# Mutating a minibinder against an SGNH domain protein

The target was an SGNH domain-containing protein from Capnocytophaga sputigena, and the sequence used may represent a single domain.

Target sequence: MLAAGKDVYVLNSSANFDYDVQRNQKLKEQVGIQYFTSLRGEKYKKNYERWERFIATLKTEFPTLHIIDLSHYIPNDGCIAGKPIMYDTNHFNTYGAQQIATLFIANGEKLLIP

Starting binder, 79 residues: QLRAILDDRRAGPDQSPADIRRGREVLDGLPPDLLKKLARGGAQVIVRAGDDVFAFDFSPADADDLDRRDLYFRRIPVH

In silico complex, binder last:
């Protein structure tokens, strides 16, 4: 099914936050009020179920695909060590990209790029 | 590596002409049914083809025309 000599990796890096992570953290820092301790709810659950169905179909038809689900490393408040990891509701900032990559490696997972 | 993949912002397909041609060759080498499904799912995909690594960001609009000029992909440098 896949062309010979190619490795295909399908990634889930979707955060699906309901609210702006950086704004929520800024409010905490500036006024000492944290309005949201979790920024992922029903939108995340719905989208993750869609992802699972999508991947199940793909793996049935293309069993040699590599599946990488990074959503498991994303904290529900969008922060690692008190710092936002997103620059909007769904895209990593530089700090976040490094932190998630580090967690991926620490859990023994690999993305083998020659 | 993974950091570069996760941190990169979308760029248009107007990168180096050689990288664009190679990325298109890599894309064309994948099964059409796979590409349609990846596009319909809006999938984020990395393809390693020999010494080359490309990142593709598909959208459902790509499912009907994979030759679109605004299909986003880029070559990932390796060390």
């Amino acid at each position: 099914m896949l062309a010979a000599g190619k490795d295909v990796y399908v990634l889930n890096s979707s955060a699906n936050f309901d609210y702006d992570v950086q704004r929520n953290q800024k409010l905490k820092e500036q006024v000492g009020i944290q309005y949201f301790t979790s920024l992922r709810g029903e939108k995340y659950k719905k989208n993750y179920e869609r992802w699972e169905r999508f991947i199940a179909t793909l793996k049935t038809e293309f069993p040699t695909l590599h599946i990488i689900d990074l959503s498991h490393y994303i904290p529900n408040d969008g922060c690692i060590a008190g710092k936002p990891i997103m620059y909007d509701t769904n895209h990593f900032n530089t700090y976040g990209a490094q932190q998630i990559a580090t967690l991926f490696i620490a859990n023994g997972e690999k993305l083998l790029i020659p | 590596q993974l950091r570069a993949i996760l941190d990169d912002r979308r760029a248009g397909p107007d990168q180096s002409p050689a990288d664009i041609r190679r990325g298109r060759e890599v894309l064309d080498g994948l099964p059409p049914d796979l590409l349609k499904k990846l596009a319909r799912g809006g999938a984020q995909v990395i393809v390693r083809a020999g010494d080359d690594v490309f990142a593709f960001d598909f959208s459902p609009a790509d499912a009907d025309d994979l030759d679109r000029r605004d299909l986003y992909f880029r070559r990932i440098p390796v060390h």

The site had three parts. The binder's N-terminal loop lay on a largely nonpolar patch around target L70, F92, A97, A101 and F104. Its first strand paired with the target strand from K6 to L11, and its second helix rested near target F54, L58, E61 and F62. All structures and outcomes described here came from computation, not experiment.

## Design 1: L6W/L34Y

The L6W/L34Y variant was predicted to bind far worse than the start. Binder L6 had packed against target L70, F92, A97 and I100, whereas tryptophan only grazed A97, suggesting that its ring was too bulky. Y34 kept the leucine's contacts and added others, although neither mutation was tested alone.

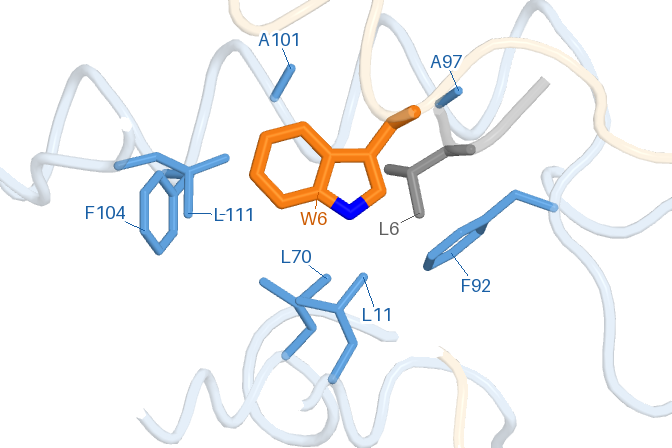
L6W near target L70, F92 and A97, with the old side chain gray, the new one orange and target residues blue. Throughout, dashed lines are the polar contacts of just the one model drawn; the text goes by what most predictions agree on, which may be fewer bonds.

## Design 2: L2W/A43K

L2W/A43K left predicted binding about the same. Binder W2 retained target A101 and F104 and traded L70 for I68, I105 and L112, while K43 touched target W51 instead of F54. Position 2 apparently had room for a large ring, but the pair brought no net benefit.

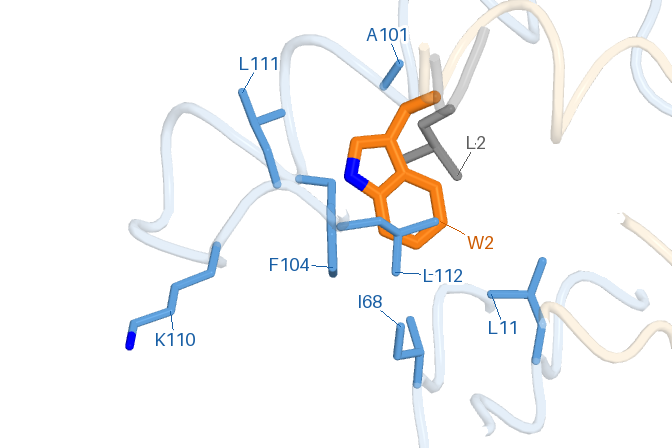
L2W near target I68, A101, F104 and L112.

## Design 3: G29F/L34I

Computed binding after G29F/L34I was greatly reduced. Binder F29 gained packing on target L2, A3, K6 and V8, but I34 moved from target F62 and L65 to F54 and L58. Binder K37 also lost its packing on target L58 and E61. The added ring or the branched isoleucine may have unsettled the second helix.

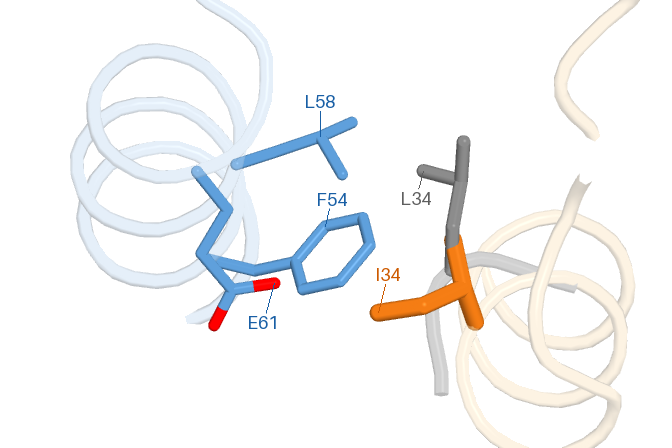
L34I near target F54, L58 and E61, with the old binder superimposed on the new pose.

## Design 4: L2S/A43I

The L2S/A43I variant was judged far worse in predicted binding. Binder I43 added a contact with target V10, but the pose shifted. The small, polar S2 left the nonpolar patch, and binder L6 lost target L70 and F92, which probably outweighed the gain.

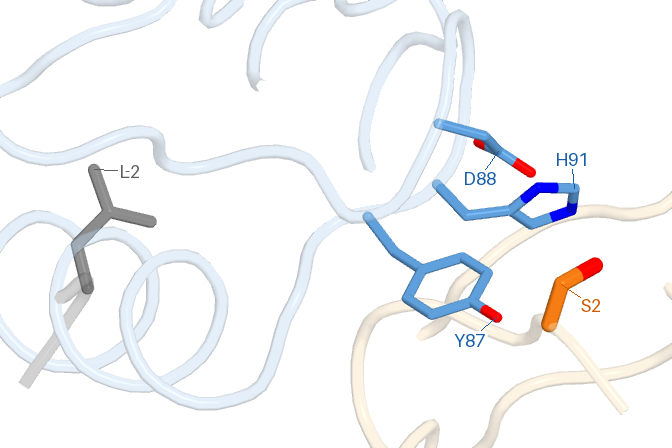
L2S near target Y87, D88 and H91, with the old binder superimposed on the new pose.

## Design 5: L2I/L38W

L2I/L38W sharply diminished predicted binding. Binder L2 had packed on target L70, A101 and F104, and L38 had lightly touched target V10, F54 and L58. The variant could not be placed reliably, so crowding by W38 remained only a possible explanation.

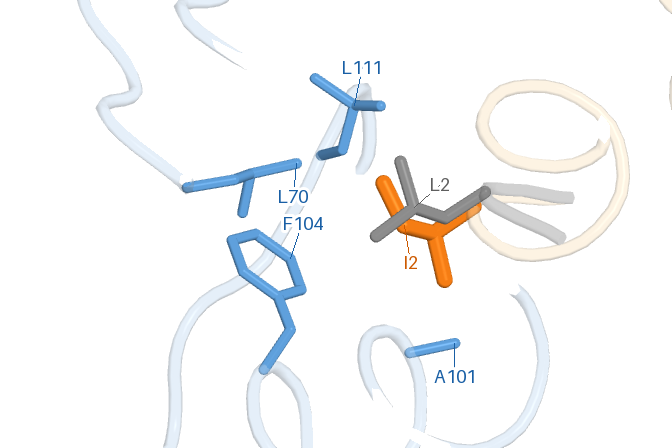
L2I near target L70, A101, F104 and L111.

## Design 6: L2R/A43D

Modelled binding after L2R/A43D was reduced. The pose shifted, and binder D43 exchanged packing on target F54 for a hydrogen bond to N90. R2 found no lasting partner, and binder L6 again lost target L70 and F92. Both new charges replaced nonpolar contacts, a plausible source of the penalty.

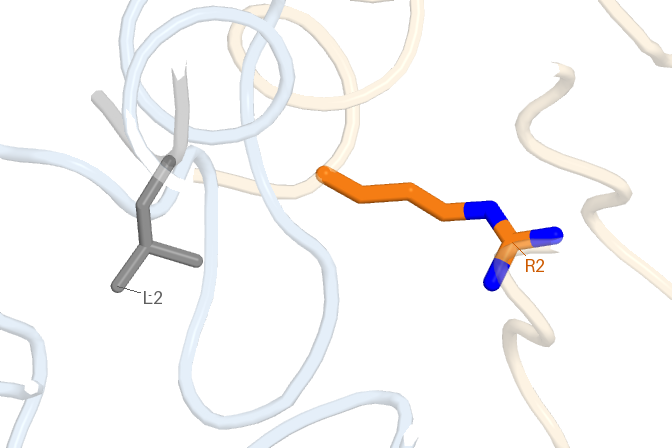
L2R, with the old binder superimposed on the new pose and no target residue close enough to draw.

## Design 7: L34V/I46F

The L34V/I46F variant was predicted to bind worse. The shorter binder V34 kept target F62 but lost L65. F46 preserved the isoleucine's backbone hydrogen bond to target Y9 and its packing on Y9 and L11, so its ring added no partner. Binder P31 also lost target F62, suggesting looser packing there.

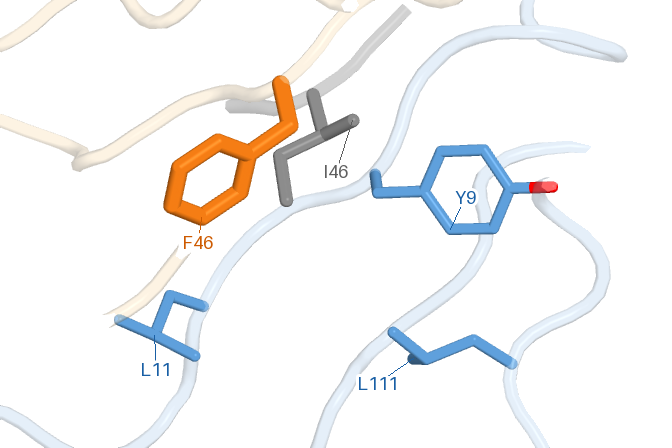
I46F near target Y9, L11 and L111.

## Design 8: R3H/V26I

R3H/V26I enhanced predicted binding, and both mutations were carried forward. Binder R3 had packed on target Q98, and the more compact histidine touched A97 as well. Binder L2 gained target L111, while I26, like the valine, only brushed target K6. The contacts pointed to a closer fit of the N-terminal loop, without isolating either mutation.

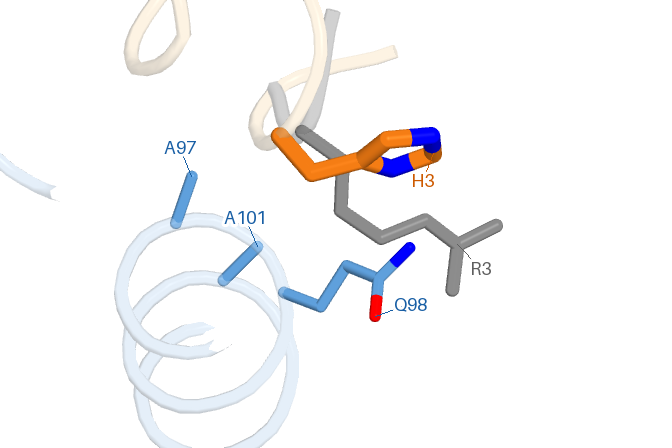
R3H near target A97, Q98 and A101.

## Design 9: L38N/R48L

Computed binding after L38N/R48L fell far below that of the best design so far. Binder R48 had formed a backbone hydrogen bond and a salt bridge with target D7, and leucine could not supply the charge. N38 put a polar amide where leucine had faced target V10, F54 and L58. Either could have been costly, but no dependable pose emerged to distinguish them.

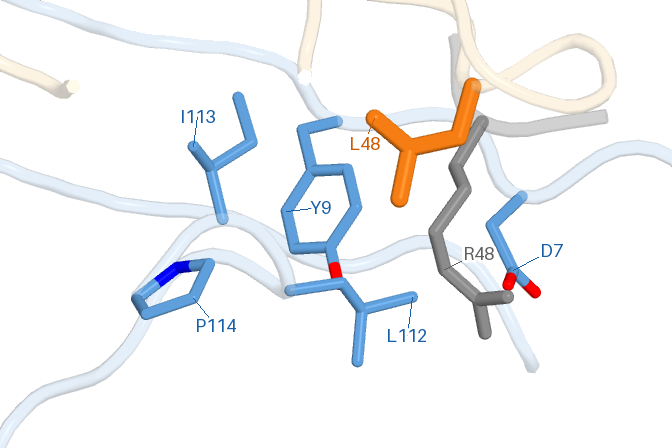
R48L near target D7, Y9 and L112.

## Design 10: A49D/V78L

The A49D/V78L variant was judged about equivalent in predicted binding. Binder D49 kept the alanine's packing on target K6 and added a salt bridge, while position 78 made no stable contact with either side chain. Salt bridges often contribute little, because both charges must give up water.

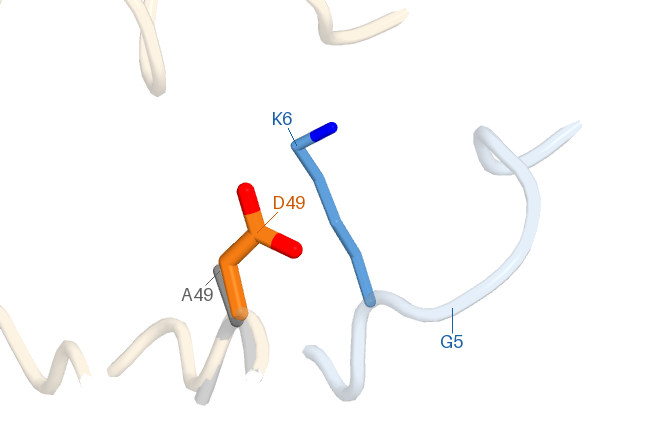
A49D near target G5 and K6.

## Design 11: D7Y/I46V

D7Y/I46V enhanced predicted binding and became the best design so far, retaining R3H/V26I. Binder Y7 gave up the aspartate's hydrogen bond to target T94 and only grazed F92 and A97. V46 kept its backbone bond to target Y9 but lost packing on Y9 and L11.

The gain probably lay in neighboring residues. Binder H3 and L6 both reached target A101, H3 hydrogen-bonded to T102, and binder D8 packed on target N93 and hydrogen-bonded to T94.

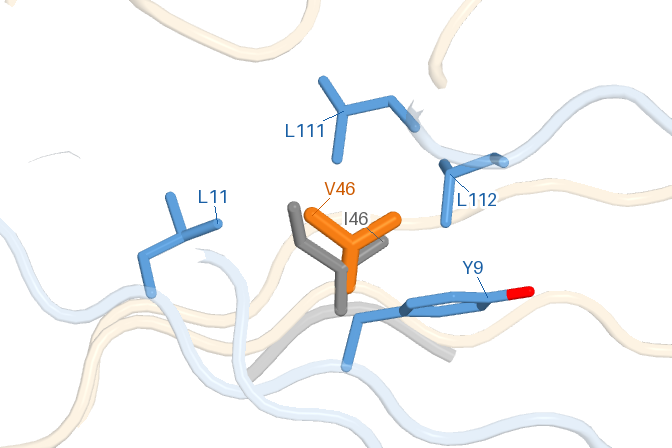
I46V near target Y9, L11, L111 and L112.

## Design 12: L2A/V45A

Modelled binding after L2A/V45A was essentially unchanged. Binder A2 lost target A101 and F104 but touched I105 and L111, and position 45 remained in only light contact with the target strand. In this background, neither position seemed to need a large side chain.

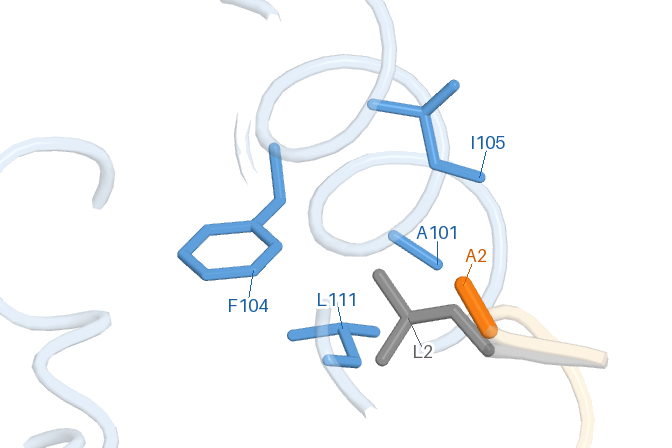
L2A near target A101, F104, I105 and L111.

## Design 13: L6I/D8K

The L6I/D8K variant was predicted to bind worse. Binder I6 kept all of the leucine's partners. K8, however, touched only target H91, giving up the aspartate's packing on Y87, N93 and T94 and its hydrogen bonds to the backbone and side chain of T94. Lysine cannot accept such bonds, which made D8K the likelier cause.

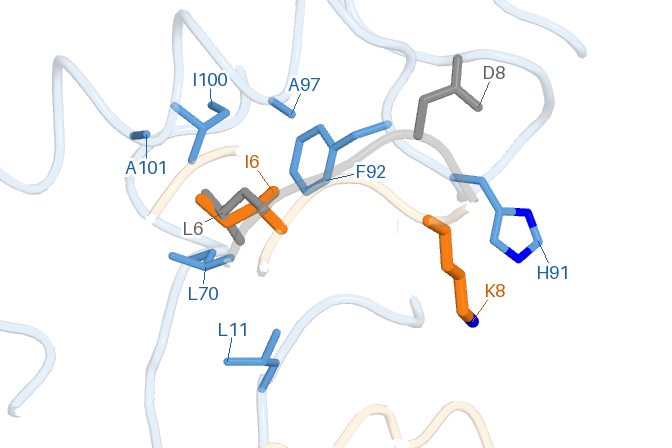
L6I/D8K near target L70, H91, F92, A97 and I100.

## Design 14: L30M/D57E

L30M/D57E diminished predicted binding. Both positions had scarcely touched the target before, and now binder M30 packed on target V8 and E57 hydrogen-bonded to target H91. Binder R9 lost target Y87, but the contacts did not clearly explain the result.

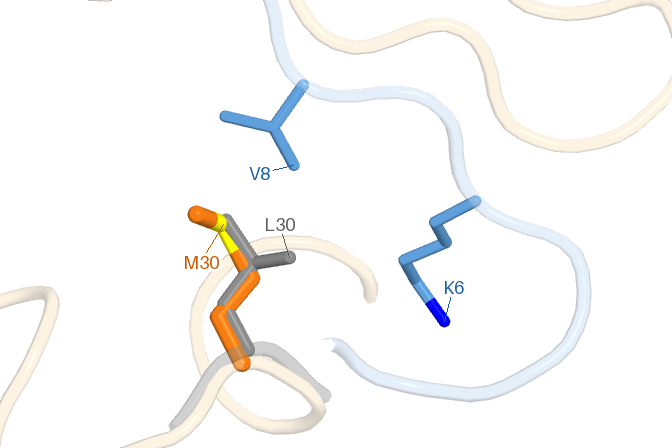
L30M near target K6 and V8.

## Design 15: L38I/G41A

Computed binding after L38I/G41A was reduced. Binder A41 gained packing on target F54, while I38 loosened the leucine's contact with target L58. Farther away, binder H3 and L6 lost target A101, and R9 lost Y87. Small changes in the helix may thus have disturbed the seating of the N-terminal loop.

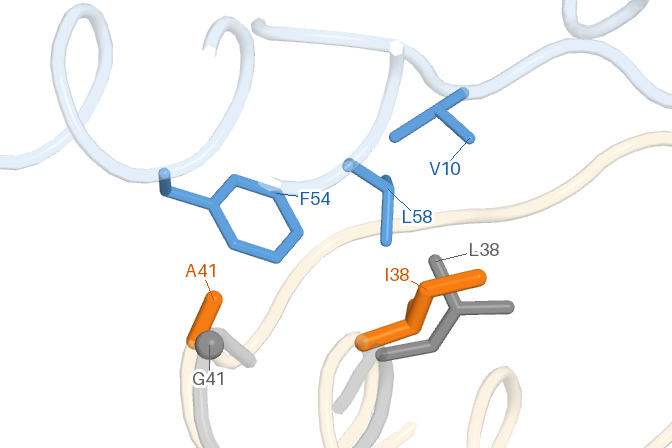
L38I/G41A near target V10, F54 and L58.

## Design 16: H3Y/Y7D

The H3Y/Y7D variant was judged far worse in predicted binding. Binder Y3 lay on target T94, A97 and Q98, abandoning the histidine's packing on A101 and I105 and its bond to T102. The restored binder D7 regained its hydrogen bond to target T94, while D8 lost its own. The two aspartates appeared to compete for that threonine.

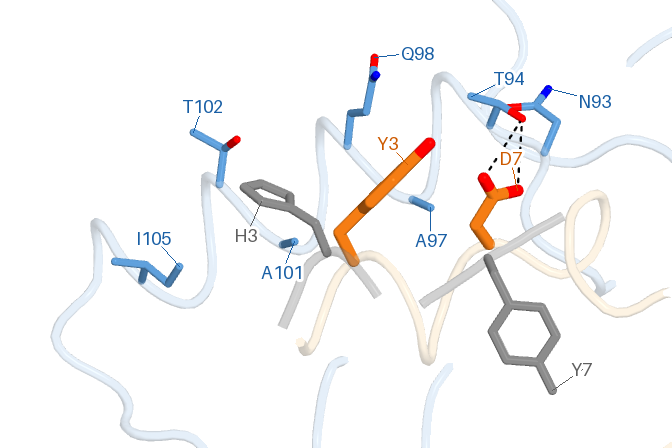
H3Y/Y7D near target T94, A97, Q98, A101 and T102.

## Design 17: Q1L/L6K

Q1L/L6K greatly diminished predicted binding. Binder K6 only brushed target F92, losing the leucine's nonpolar contacts. Binder position 1, previously free, now packed on target L70, A101, F104 and L111, while binder L2 moved to A97 and Q98. The loop had apparently slipped, perhaps to avoid burying a charge.

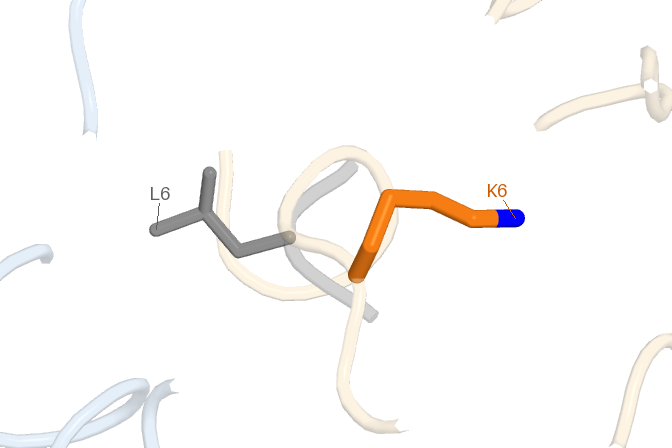
L6K, with the old binder superimposed on the new pose and no target residue close enough to draw.

## Design 18: I5K/K37R

Modelled binding after I5K/K37R was reduced. Binder R37 preserved the salt bridge to target E61 and shifted its packing to L58. K5 lost the isoleucine's slight contact with target L111, while binder L2 lost target A101 and F104, and L6 lost A101. The added charge may have loosened the loop.

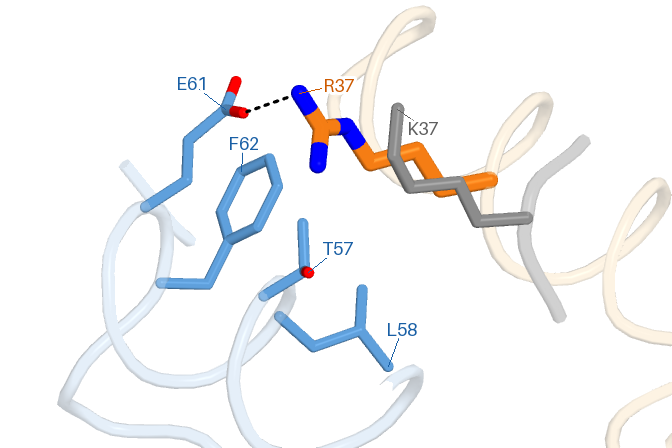
K37R near target T57, L58, E61 and F62.

## What the predictions favored

The best design overall was design 11, carrying R3H/D7Y/V26I/I46V. It was predicted to bind far better than the start, with a confidently modelled interface.

Final sequence: QLHAILYDRRAGPDQSPADIRRGREILDGLPPDLLKKLARGGAQVVVRAGDDVFAFDFSPADADDLDRRDLYFRRIPVH

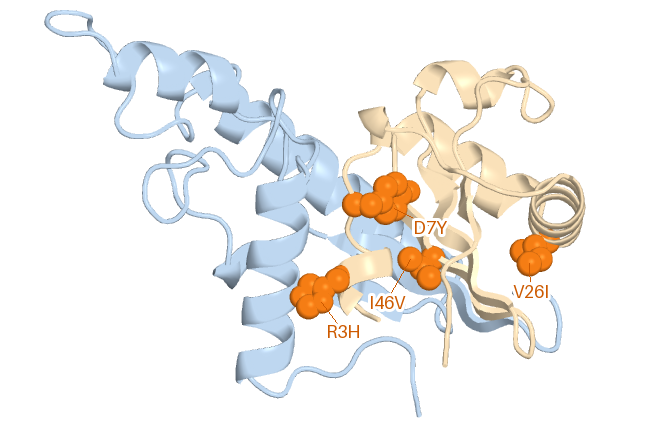
The final complex, with the target pale blue, the binder pale orange and side chains differing from the start shown as orange spheres.

Because mutations came in pairs, preferences at single positions remained inferences. In the binder's N-terminal loop, the predictions favored leucine at position 6 against target L70, F92, A97, I100 and A101. They also favored histidine at 3 beside target T102, and aspartate at 8 bonding to target T94, with tyrosine rather than a second aspartate at 7. Position 2 tolerated nonpolar side chains as different as alanine and tryptophan.

Along the binder's strand, the favored arrangement was backbone pairing through Q44, V46 and R48, with the arginine's charge meeting target D7. In the second helix, it was leucines at 34 and 38 against target F62 and L58, and a positive charge at 37 facing target E61.

The changes to avoid, according to the predictions, were tryptophan or lysine at binder position 6, serine or arginine at 2, lysine at 8, and the replacements tried at 34 and 38. New contacts elsewhere did not appear to compensate when the N-terminal loop lost its hold on the nonpolar patch.